The starting design is a 64-residue minibinder modelled against an intracellular proteinase inhibitor BsuPI domain-containing protein from a Nitrososphaerota archaeon.

Target: MKLNSNLKSGTLSFPHSPSDQLRITAVTTVGSSLHPLEKAPASNARLLDSSGNTLNKVAVNQQIQIVSDITNREDRDQPFSYLVQIQDSNGITLSLSWITGALSSNQALILSQSWMPKATGIYTAQIFVWQSIVNPNALSPSLTLQIPVT

Starting binder: DYYRPEKLTPEKLSDNIWVVIAPENSLSVTVKAEYSDGTILTLTYEIPEEYRDEPFKLIIINEQ

In silico complex, binder last:
């Protein structure tokens, strides 16, 4: 063992096998320290064009993708909804869209929602990950992304 | 508040000795030994509460 040799230790003994043919498997019972908002966290929110290039400004009538990386940090299947809310500079919601699915244990996906601005301005995208639309328990802190449209 | 199983990867040190590292916050390690004749024995080591805030080394021995 290459790791910390100062760890506390214990010993577990099995009755003799004369041929050393024991096959050993081990499972720990471990407490989850996952806060609900850490169950399927979103990260790396970004705007992409149709070629997958990152955008830092957007043209009127340009269709864009609002993209995040989602990871299921639980050891079981996690149903989810990835939601994007677009607000104008006055806080008025212009769009709310989502996609639903499920992630296997420790699975990660890249998720997106499209949007096309119709007017110039600075818009805000808020990104949410909920368990489902009908059971909107948050699985991630929300993310915020500015969308300057010229 | 939740406890769940997590599979550990035993490191075989010799013909009769294995080691596993239980992560912090582990209550116990359940070890299954499968003998060549198909017999299965399952033992559980309870980790002392005062040792649970760091990883714990469990040494598994096939008795002589």
């Amino acid at each position: 063992m290459k790791l910390n040799s100062n760890l506390k230790s214990g010993t577990l003994s099995f009755p003799h096998s004369p041929s050393d043919q024991l096959r050993i498997t081990a499972v720990t019972t471990v407490g989850s320290s996952l806060h609900p908002l850490e169950k399927a966290p979103a990260s790396n929110a970004r705007l992409l064009d149709s070629s997958g290039n990152t955008l830092n400004k957007v043209a009127v009538n340009q269709q864009i993708q609002i993209v995040s990386d989602i990871t299921n940090r639980e050891d079981r299947d996690q149903p989810f909804s990835y939601l994007v809310q677009i607000q104008d500079s006055n806080g008025i919601t212009l769009s709310l869209s989502w996609i639903t699915g499920a992630l296997s244990s420790n699975q990660a996906l890249i998720l997106s929602q499209s949007w096309m601005p119709k007017a110039t301005g600075i818009y805000t995208a808020q990104i949410f990950v909920w368990q489902s639309i009908v059971n909107p328990n948050a699985l991630s802190p929300s993310l915020t992304l500015q969308i300057p449209v010229t | 508040d939740y406890y769940r199983p997590e599979k550990l990867t035993p490191e075989k040190l010799s013909d009769n000795i294995w080691v596993v590292i239980a992560p912090e916050n582990s209550l116990s390690v359940t070890v299954k030994a499968e003998y060549s004749d198909g017999t299965i024995l399952t033992l559980t080591y309870e980790i002392p509460e005062e040792y649970r805030d760091e990883p714990f080394k469990l040494i598994i021995i096939n008795e002589q």

It sits mainly by backbone strand pairing. Binder strands 1 and 4 run along the target's Arg23–Ser32 stretch, while strand 6 follows the target's Lys8–Phe14. Hydrophobic binder side chains gather around target Leu12, Phe14, Leu22 and Ile24.

All structures and binding effects here come from computation, not experiment. Each candidate is built from, and compared with, the best design so far, called the reference. Residues are the binder's unless marked as the target's.

## Candidate 1: Leu13→Met/Tyr35→Phe

Leu13 has no lasting target contact, while Tyr35 hydrogen-bonds to the backbone of target Pro15 and rests against target Leu22. This mutant should bind less avidly than the reference, which stays. No reliable pose emerges. Phe lacks the hydroxyl for that bond, a plausible cause, though Met13 could also contribute.

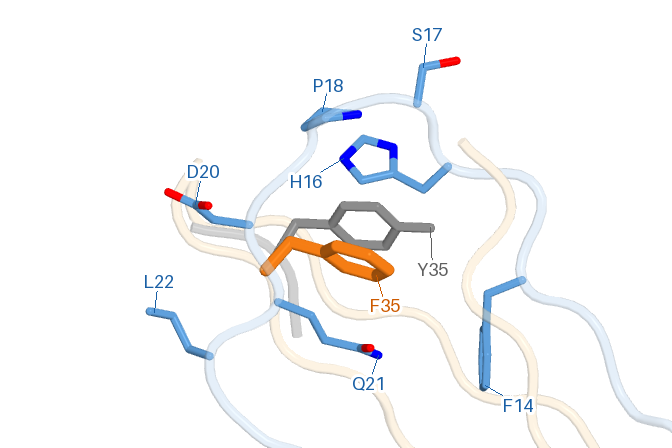
Tyr35→Phe near target Phe14, His16, Ser17 and Leu22, with the old side chain gray, the new one orange and target residues blue. Each close-up shows one of several predicted models, with close polar atoms joined by dashes; some don't hold up in repeat predictions, and the text doesn't count them.

## Candidate 2: Ile17→Thr/Lys57→Glu

Ile17 makes no consistent contact; Lys57 pairs with the backbone of target Lys8 and Gly10 and touches target Ser9. The mutations are expected to leave binding as is and are not kept. Glu57 preserves the pairing and reaches target Leu3, Asn4 and Leu7, while Ile21 loses target Leu7. Backbone bonding probably matters more here than charge.

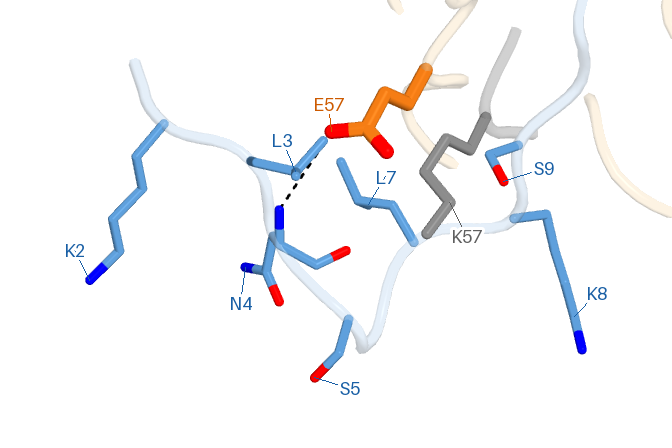
Lys57→Glu beside target Leu3, Asn4, Leu7 and Ser9.

## Candidate 3: Asp15→Ile/Glu24→Leu

Asp15 has no regular target partner, and Glu24 only grazes target Val30. The variant's engagement with the target likely remains steady, so the reference stands. Neither replacement gains contact, suggesting that these hydrophobic groups find nothing to bury against.

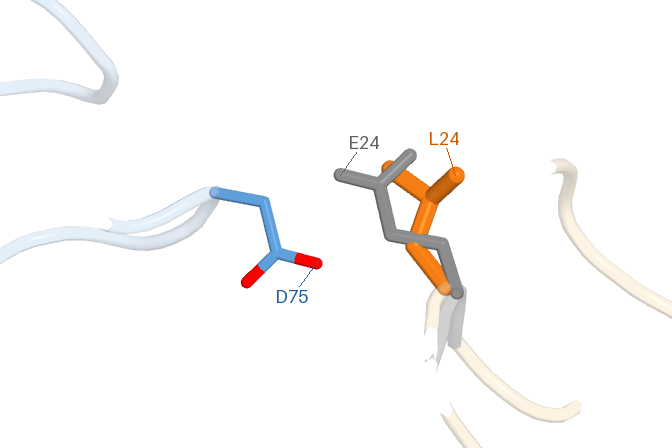
Glu24→Leu near target Asp75, with the old binder laid onto the new pose.

## Candidate 4: Tyr51→Asp

Tyr51 lies against target Lys8. The mutant should bind just as the reference does and is set aside. Asp51 keeps that contact and adds a salt bridge, but exposed charge pairs compete with water, which may explain the even trade.

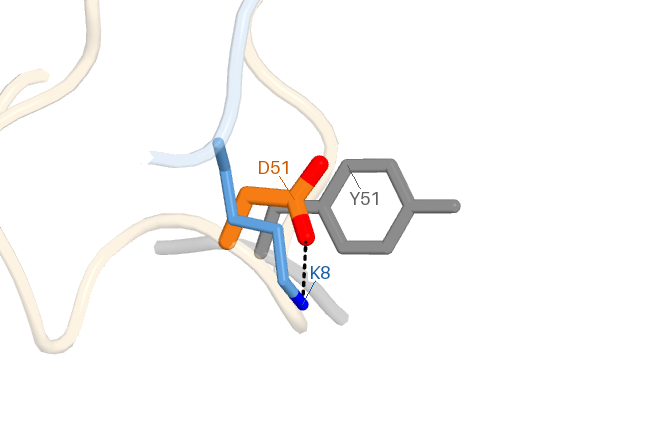
Tyr51→Asp beside target Lys8.

## Candidate 5: Asp1→Ser

Asp1 just brushes target Ser32. The mutation is expected to leave binding unchanged and is dropped. Ser1 has no persistent contact, and Lys57 picks up target Leu7. The binder's first residue seems to contribute little.

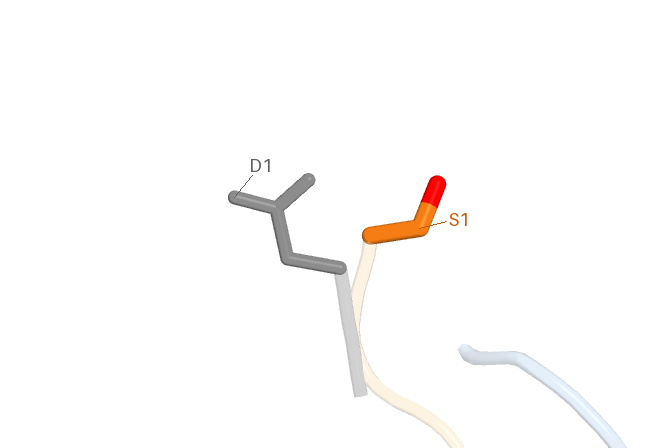
Asp1→Ser, with no target residue close enough to draw.

## Candidate 6: Arg4→Thr

Arg4 pairs with the backbone of target Val30 and leans on that residue. Engagement likely intensifies, and this variant becomes the reference. Thr4 keeps the pairing and meets target Pro36. Tyr2 gains target Ser33 and Leu34, and Pro5's backbone bonds to target Asn137, although Tyr3 and Glu6 shed some packing. A short, strand-friendly side chain may let this end settle closer.

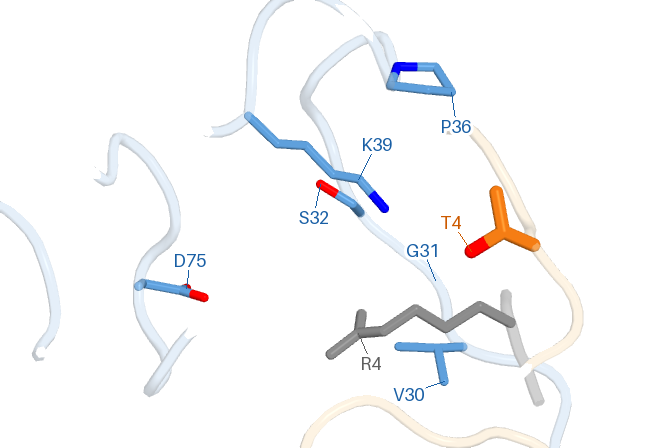
Arg4→Thr among target Val30, Pro36 and Lys39.

## Candidate 7: Tyr2→His/Glu24→Pro

Tyr2 pairs with target Ser32 and covers target Ser33 through Pro36; Glu24 now touches target Arg76. The mutant should bind about as avidly as the reference and is not retained. His2 keeps only the backbone pairing, Pro24 merely skims target Val30, and bonds to target Gln131 and Asn137 disappear. Small packing gains by Tyr3 and Lys57 do not clearly explain the tie.

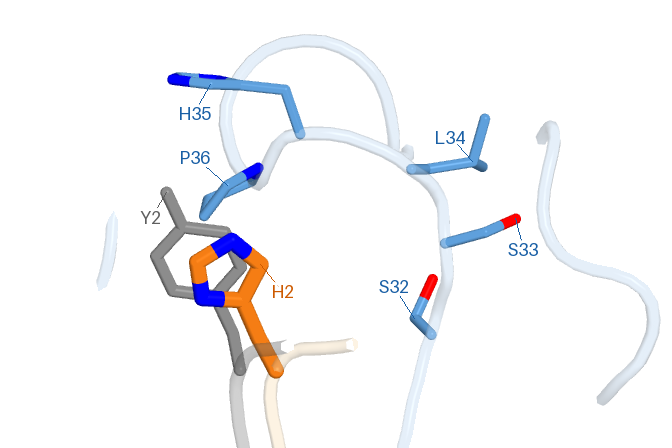
Tyr2→His alongside target Ser32 through Pro36.

## Candidate 8: Pro10→Leu

Pro10 rests against target Ile24. The mutation is expected to make no real difference to binding, so Pro stays. Leu10 also reaches target Thr25, but Trp18 loses target Leu22 and Ile60 loses target Ile24. The larger side chain apparently just redistributes packing.

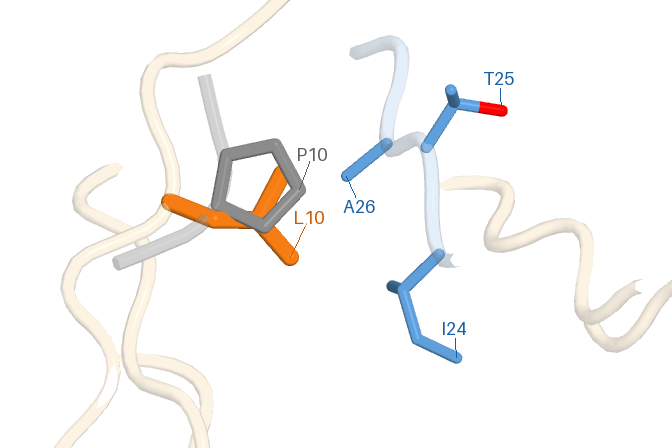
Pro10→Leu next to target Ile24, Thr25 and Ala26.

## Candidate 9: Tyr2→Gln/Tyr35→Met

Tyr2 spans target Ser32 through Pro36, while Tyr35 bonds to target Pro15's backbone and touches target Ser17 and Leu22. Engagement likely fades sharply, and the variant is discarded. The complex cannot be modelled with confidence. Suspicion falls on Tyr35, since both candidates lacking its hydroxyl suffer and position 2 tolerated His, but neither isolates it.

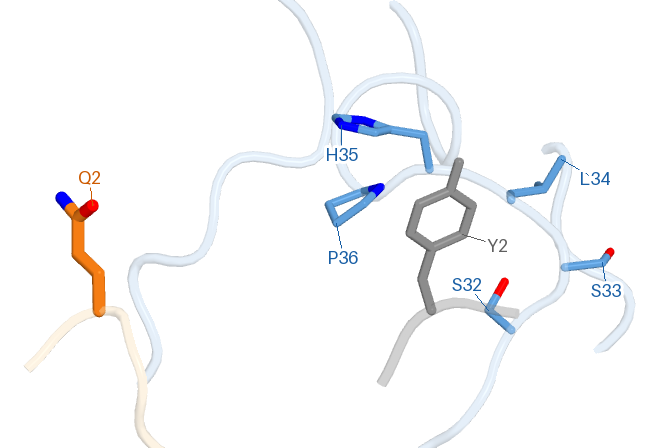
Tyr2→Gln near target Ser32 through Pro36, with the variant laid onto the earlier design's pose.

## Candidate 10: Lys32→Gln/Glu34→Arg

Lys32 and Glu34 pair with the backbone of target Thr25 and Arg23, respectively, and Glu34 also forms a salt bridge with that arginine. The mutant should bind much as the reference does and is passed over. Both pairings survive while the salt bridge goes, suggesting that the main chain does the work.

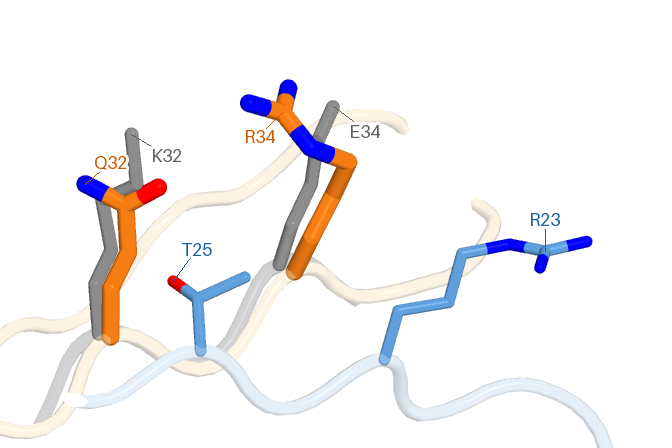
Lys32→Gln/Glu34→Arg opposite target Thr25 and Arg23.

## Candidate 11: Lys7→Arg/Lys57→Arg

Lys7 touches target Asn135 and bonds to it through its own backbone; Lys57 sits along target Lys8 through Gly10. The mutations are expected to leave binding as is, and both lysines stay. Arg7 retains the bond but not the packing, while Arg57 adds hydrogen bonds to target Asn4 and Ser9. Position 57 seems permissive, accepting Lys, Glu or Arg.

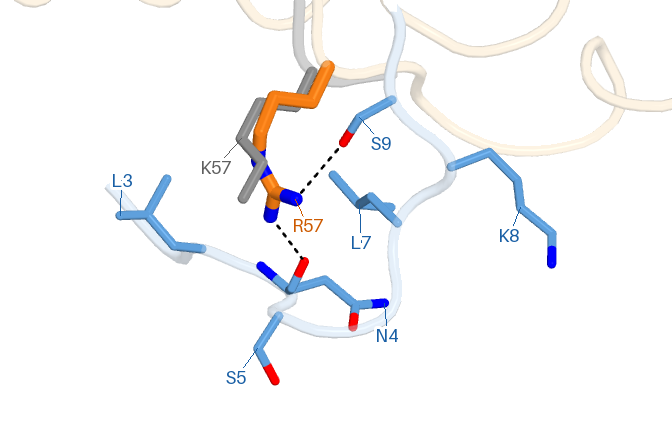
Lys57→Arg near target Asn4, Leu7 and Ser9.

## Candidate 12: Glu6→Thr/Ile61→Ser

Glu6 pairs with target Thr28, touches target Val30, bonds to target Gln131 and forms a salt bridge with target Arg76. Ile61 pairs with target Leu12 and Phe14 and touches target Thr11. Engagement likely intensifies, making this the new reference.

Thr6 gives up the salt bridge, keeps its hydrogen bonds and nestles against target Thr28. Ser61 keeps only the pairing, and Asn62 takes over from Glu63 in bonding to target His16. Smaller side chains may seat the strands better, though credit cannot be divided.

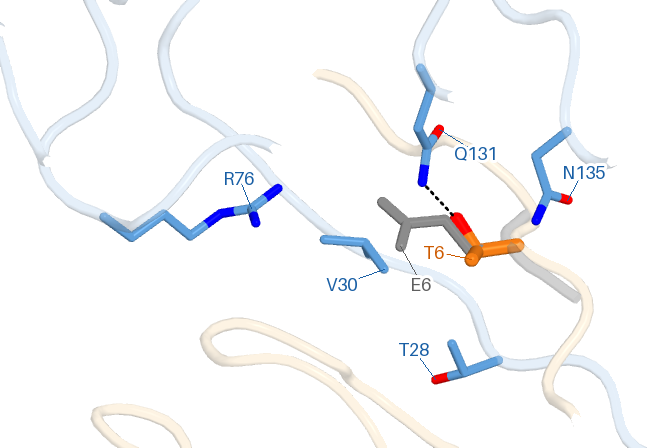
Glu6→Thr among target Thr28, Arg76 and Gln131.

## Candidate 13: Ala33→Asp

Ala33 sits against target Phe14. The mutant should bind far less avidly than the reference and is rejected. No dependable pose is found. Asp probably forces a charge into a tight hydrophobic spot, where it loses water without gaining a partner.

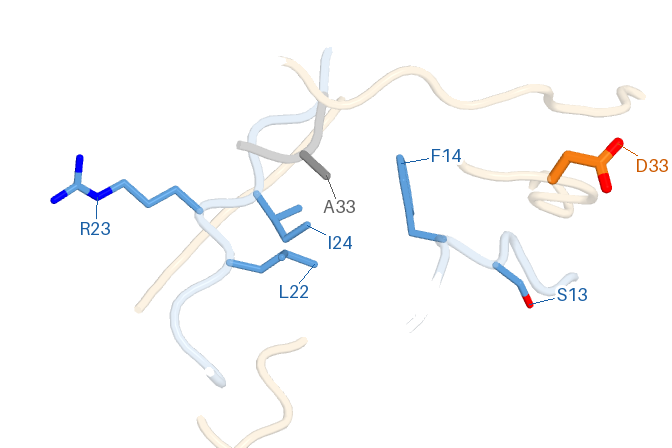
Ala33→Asp near target Phe14, Leu22 and Ile24, with the variant laid onto the earlier design's pose.

## Candidate 14: Thr4→Val

Thr4 pairs with target Val30 and touches target Asn137. The mutation is expected to weaken binding greatly, so Thr stays. Val4 keeps the pairing, but Pro5, Thr6 and Lys7 lose their bonds to target Asn137, Gln131 and Asn135, respectively. Val is essentially Thr with a methyl replacing the hydroxyl, so this site appears to need polarity as well as small size.

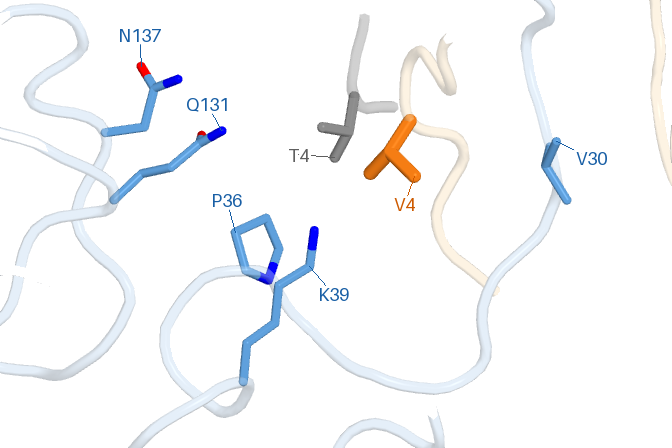
Thr4→Val among target Val30, Lys39, Gln131 and Asn137.

## Candidate 15: Pro23→Ala/Glu63→Lys

Pro23 lies against target Thr28 and Val30, while Glu63 hardly reaches target His16. Engagement likely fades, and the reference holds. Ala23 only brushes target Val30, Lys63 stays marginal, and Asn25 gains contact with target Gly31. Losing proline's packing and rigidity is the likelier cause, though a charge effect remains possible.

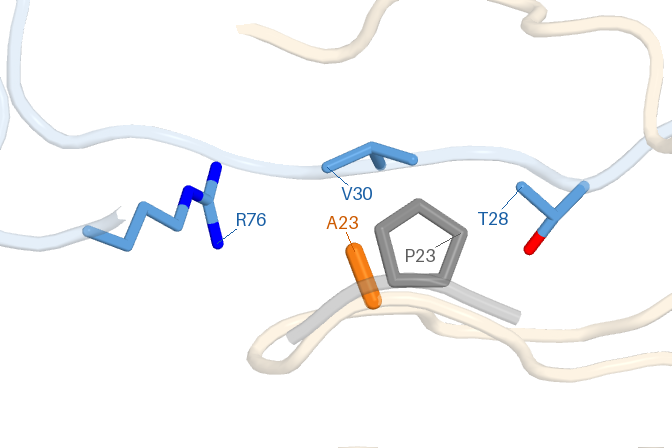
Pro23→Ala near target Thr28, Val30 and Arg76.

## Candidate 16: Asn25→Gly/Leu43→Lys

Asn25 pairs with target Gly31, and Leu43 contacts target Leu12 and Phe14. The mutant should bind more avidly than the reference and replaces it. Gly25 keeps the pairing, perhaps with less loop strain. Lys43 preserves the hydrophobic contacts and adds a bond to target Ser13's backbone, as suits a long carbon chain with a polar tip. Gln64 gains target Pro15 while Asn62 loses target Phe14. Either mutation could be responsible.

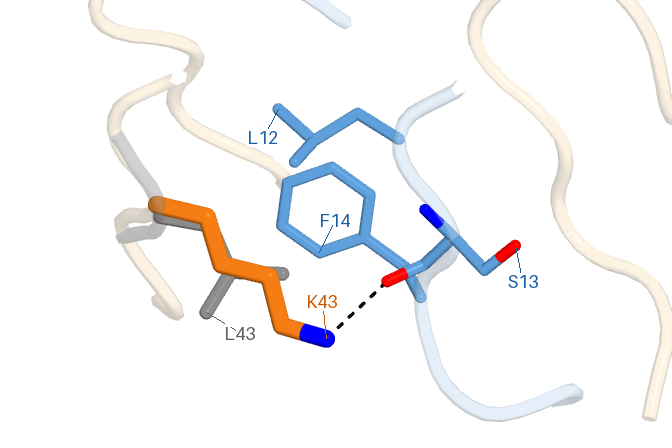
Leu43→Lys beside target Leu12, Ser13 and Phe14.

## Candidate 17: Gly25→Gln/Glu63→Asn

Gly25 pairs with target Gly31; Glu63 only grazes target Phe14. The mutations are expected to weaken binding and are dropped. Gln25 keeps the pairing and reaches target Arg76, Asn63 remains peripheral, and Gln64 shifts from target Pro15 to target Ser13 and Phe14. The contacts do not explain the decline. The loop may prefer glycine's backbone freedom, but Asn63 is not ruled out.

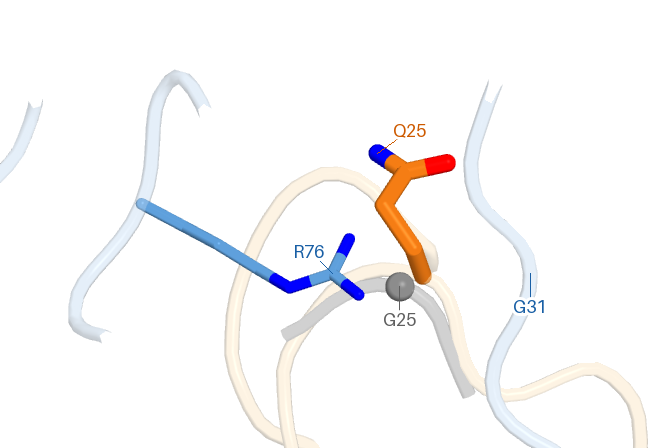
Gly25→Gln near target Gly31 and Arg76.

## Candidate 18: Pro10→Lys/Thr30→Ser

Pro10 touches target Ile24, and Thr30 pairs with target Val27. Engagement likely fades markedly, so neither mutation is kept. Lys10 retains its contact and adds a bond to target Ile24's backbone, and Ser30 still pairs. Elsewhere, some new contacts form, but those with target Asn4, Leu7 and Asn137 vanish. Charge near the hydrophobic patch or serine's weaker strand preference could be unsettling the fit.

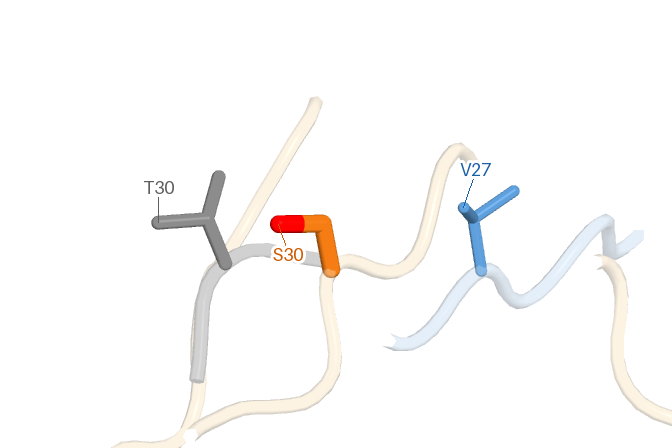
Thr30→Ser opposite target Val27.

## Candidate 19: Pro5→Tyr/Phe56→Tyr

Pro5's backbone bonds to target Asn137, and Phe56 covers target Lys8 through Gly10. The mutant should bind just as the reference does and is not adopted. Tyr5 adds contact with target Val27 and Thr29, Tyr56 bonds to the backbone of target Ser9 and Gly10, and Thr4 loses target Asn137. The new hydrogen bonds may merely replace bonds to water.

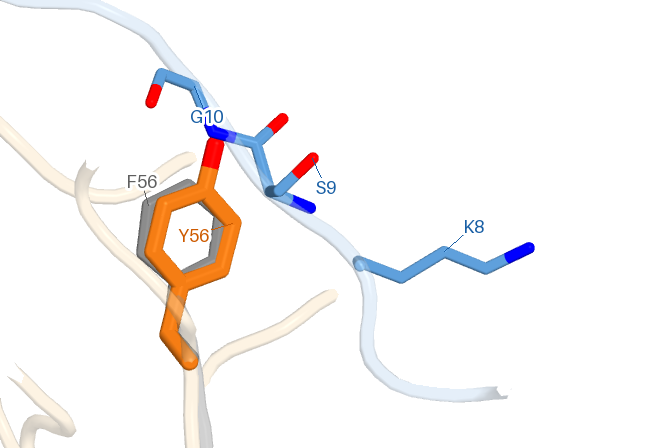
Phe56→Tyr along target Lys8, Ser9 and Gly10.

## What this target wants

The best design overall is candidate 16, carrying Arg4→Thr/Glu6→Thr/Asn25→Gly/Leu43→Lys/Ile61→Ser. It is predicted to bind far better than the start, with a confidently modelled interface.

Final binder: DYYTPTKLTPEKLSDNIWVVIAPEGSLSVTVKAEYSDGTILTKTYEIPEEYRDEPFKLIISNEQ

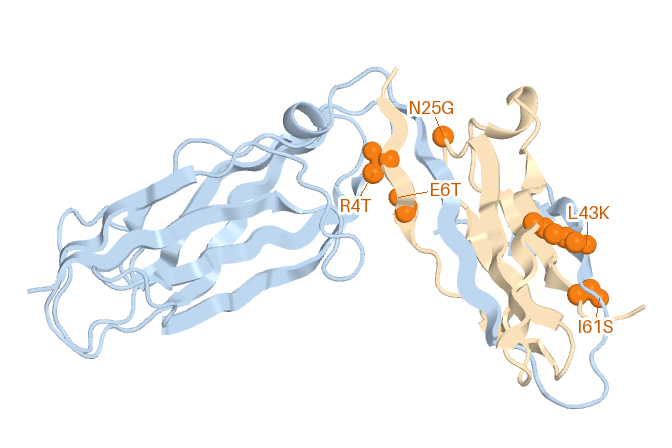
The whole final complex, with the target pale blue, the binder pale orange and side chains that differ from the start as orange spheres.

The predictions favor intact backbone pairing through binder strands 1, 4 and 6. At position 4 they favor small, polar Thr, whose hydroxyl is well placed to explain the final model's hydrogen bond to target Lys39. Thr6 with Ser61, and Gly25 with Lys43, are supported only as pairs.

Around target Leu12, Phe14, Leu22 and Ile24, the models retain hydrophobic cover from Trp18, Val31, Leu41, Leu58 and Ile60, all untested. They favor a small, uncharged residue like Ala at position 33 and, less certainly, Tyr35 with its hydroxyl, Pro23, and Pro10 with Thr30.

Positions 1, 51 and 57 look tolerant, and surface salt bridges or extra peripheral contacts bring little predicted benefit by themselves. The predictions argue most clearly against burying a charge beside target Phe14 or removing the hydroxyl at position 4.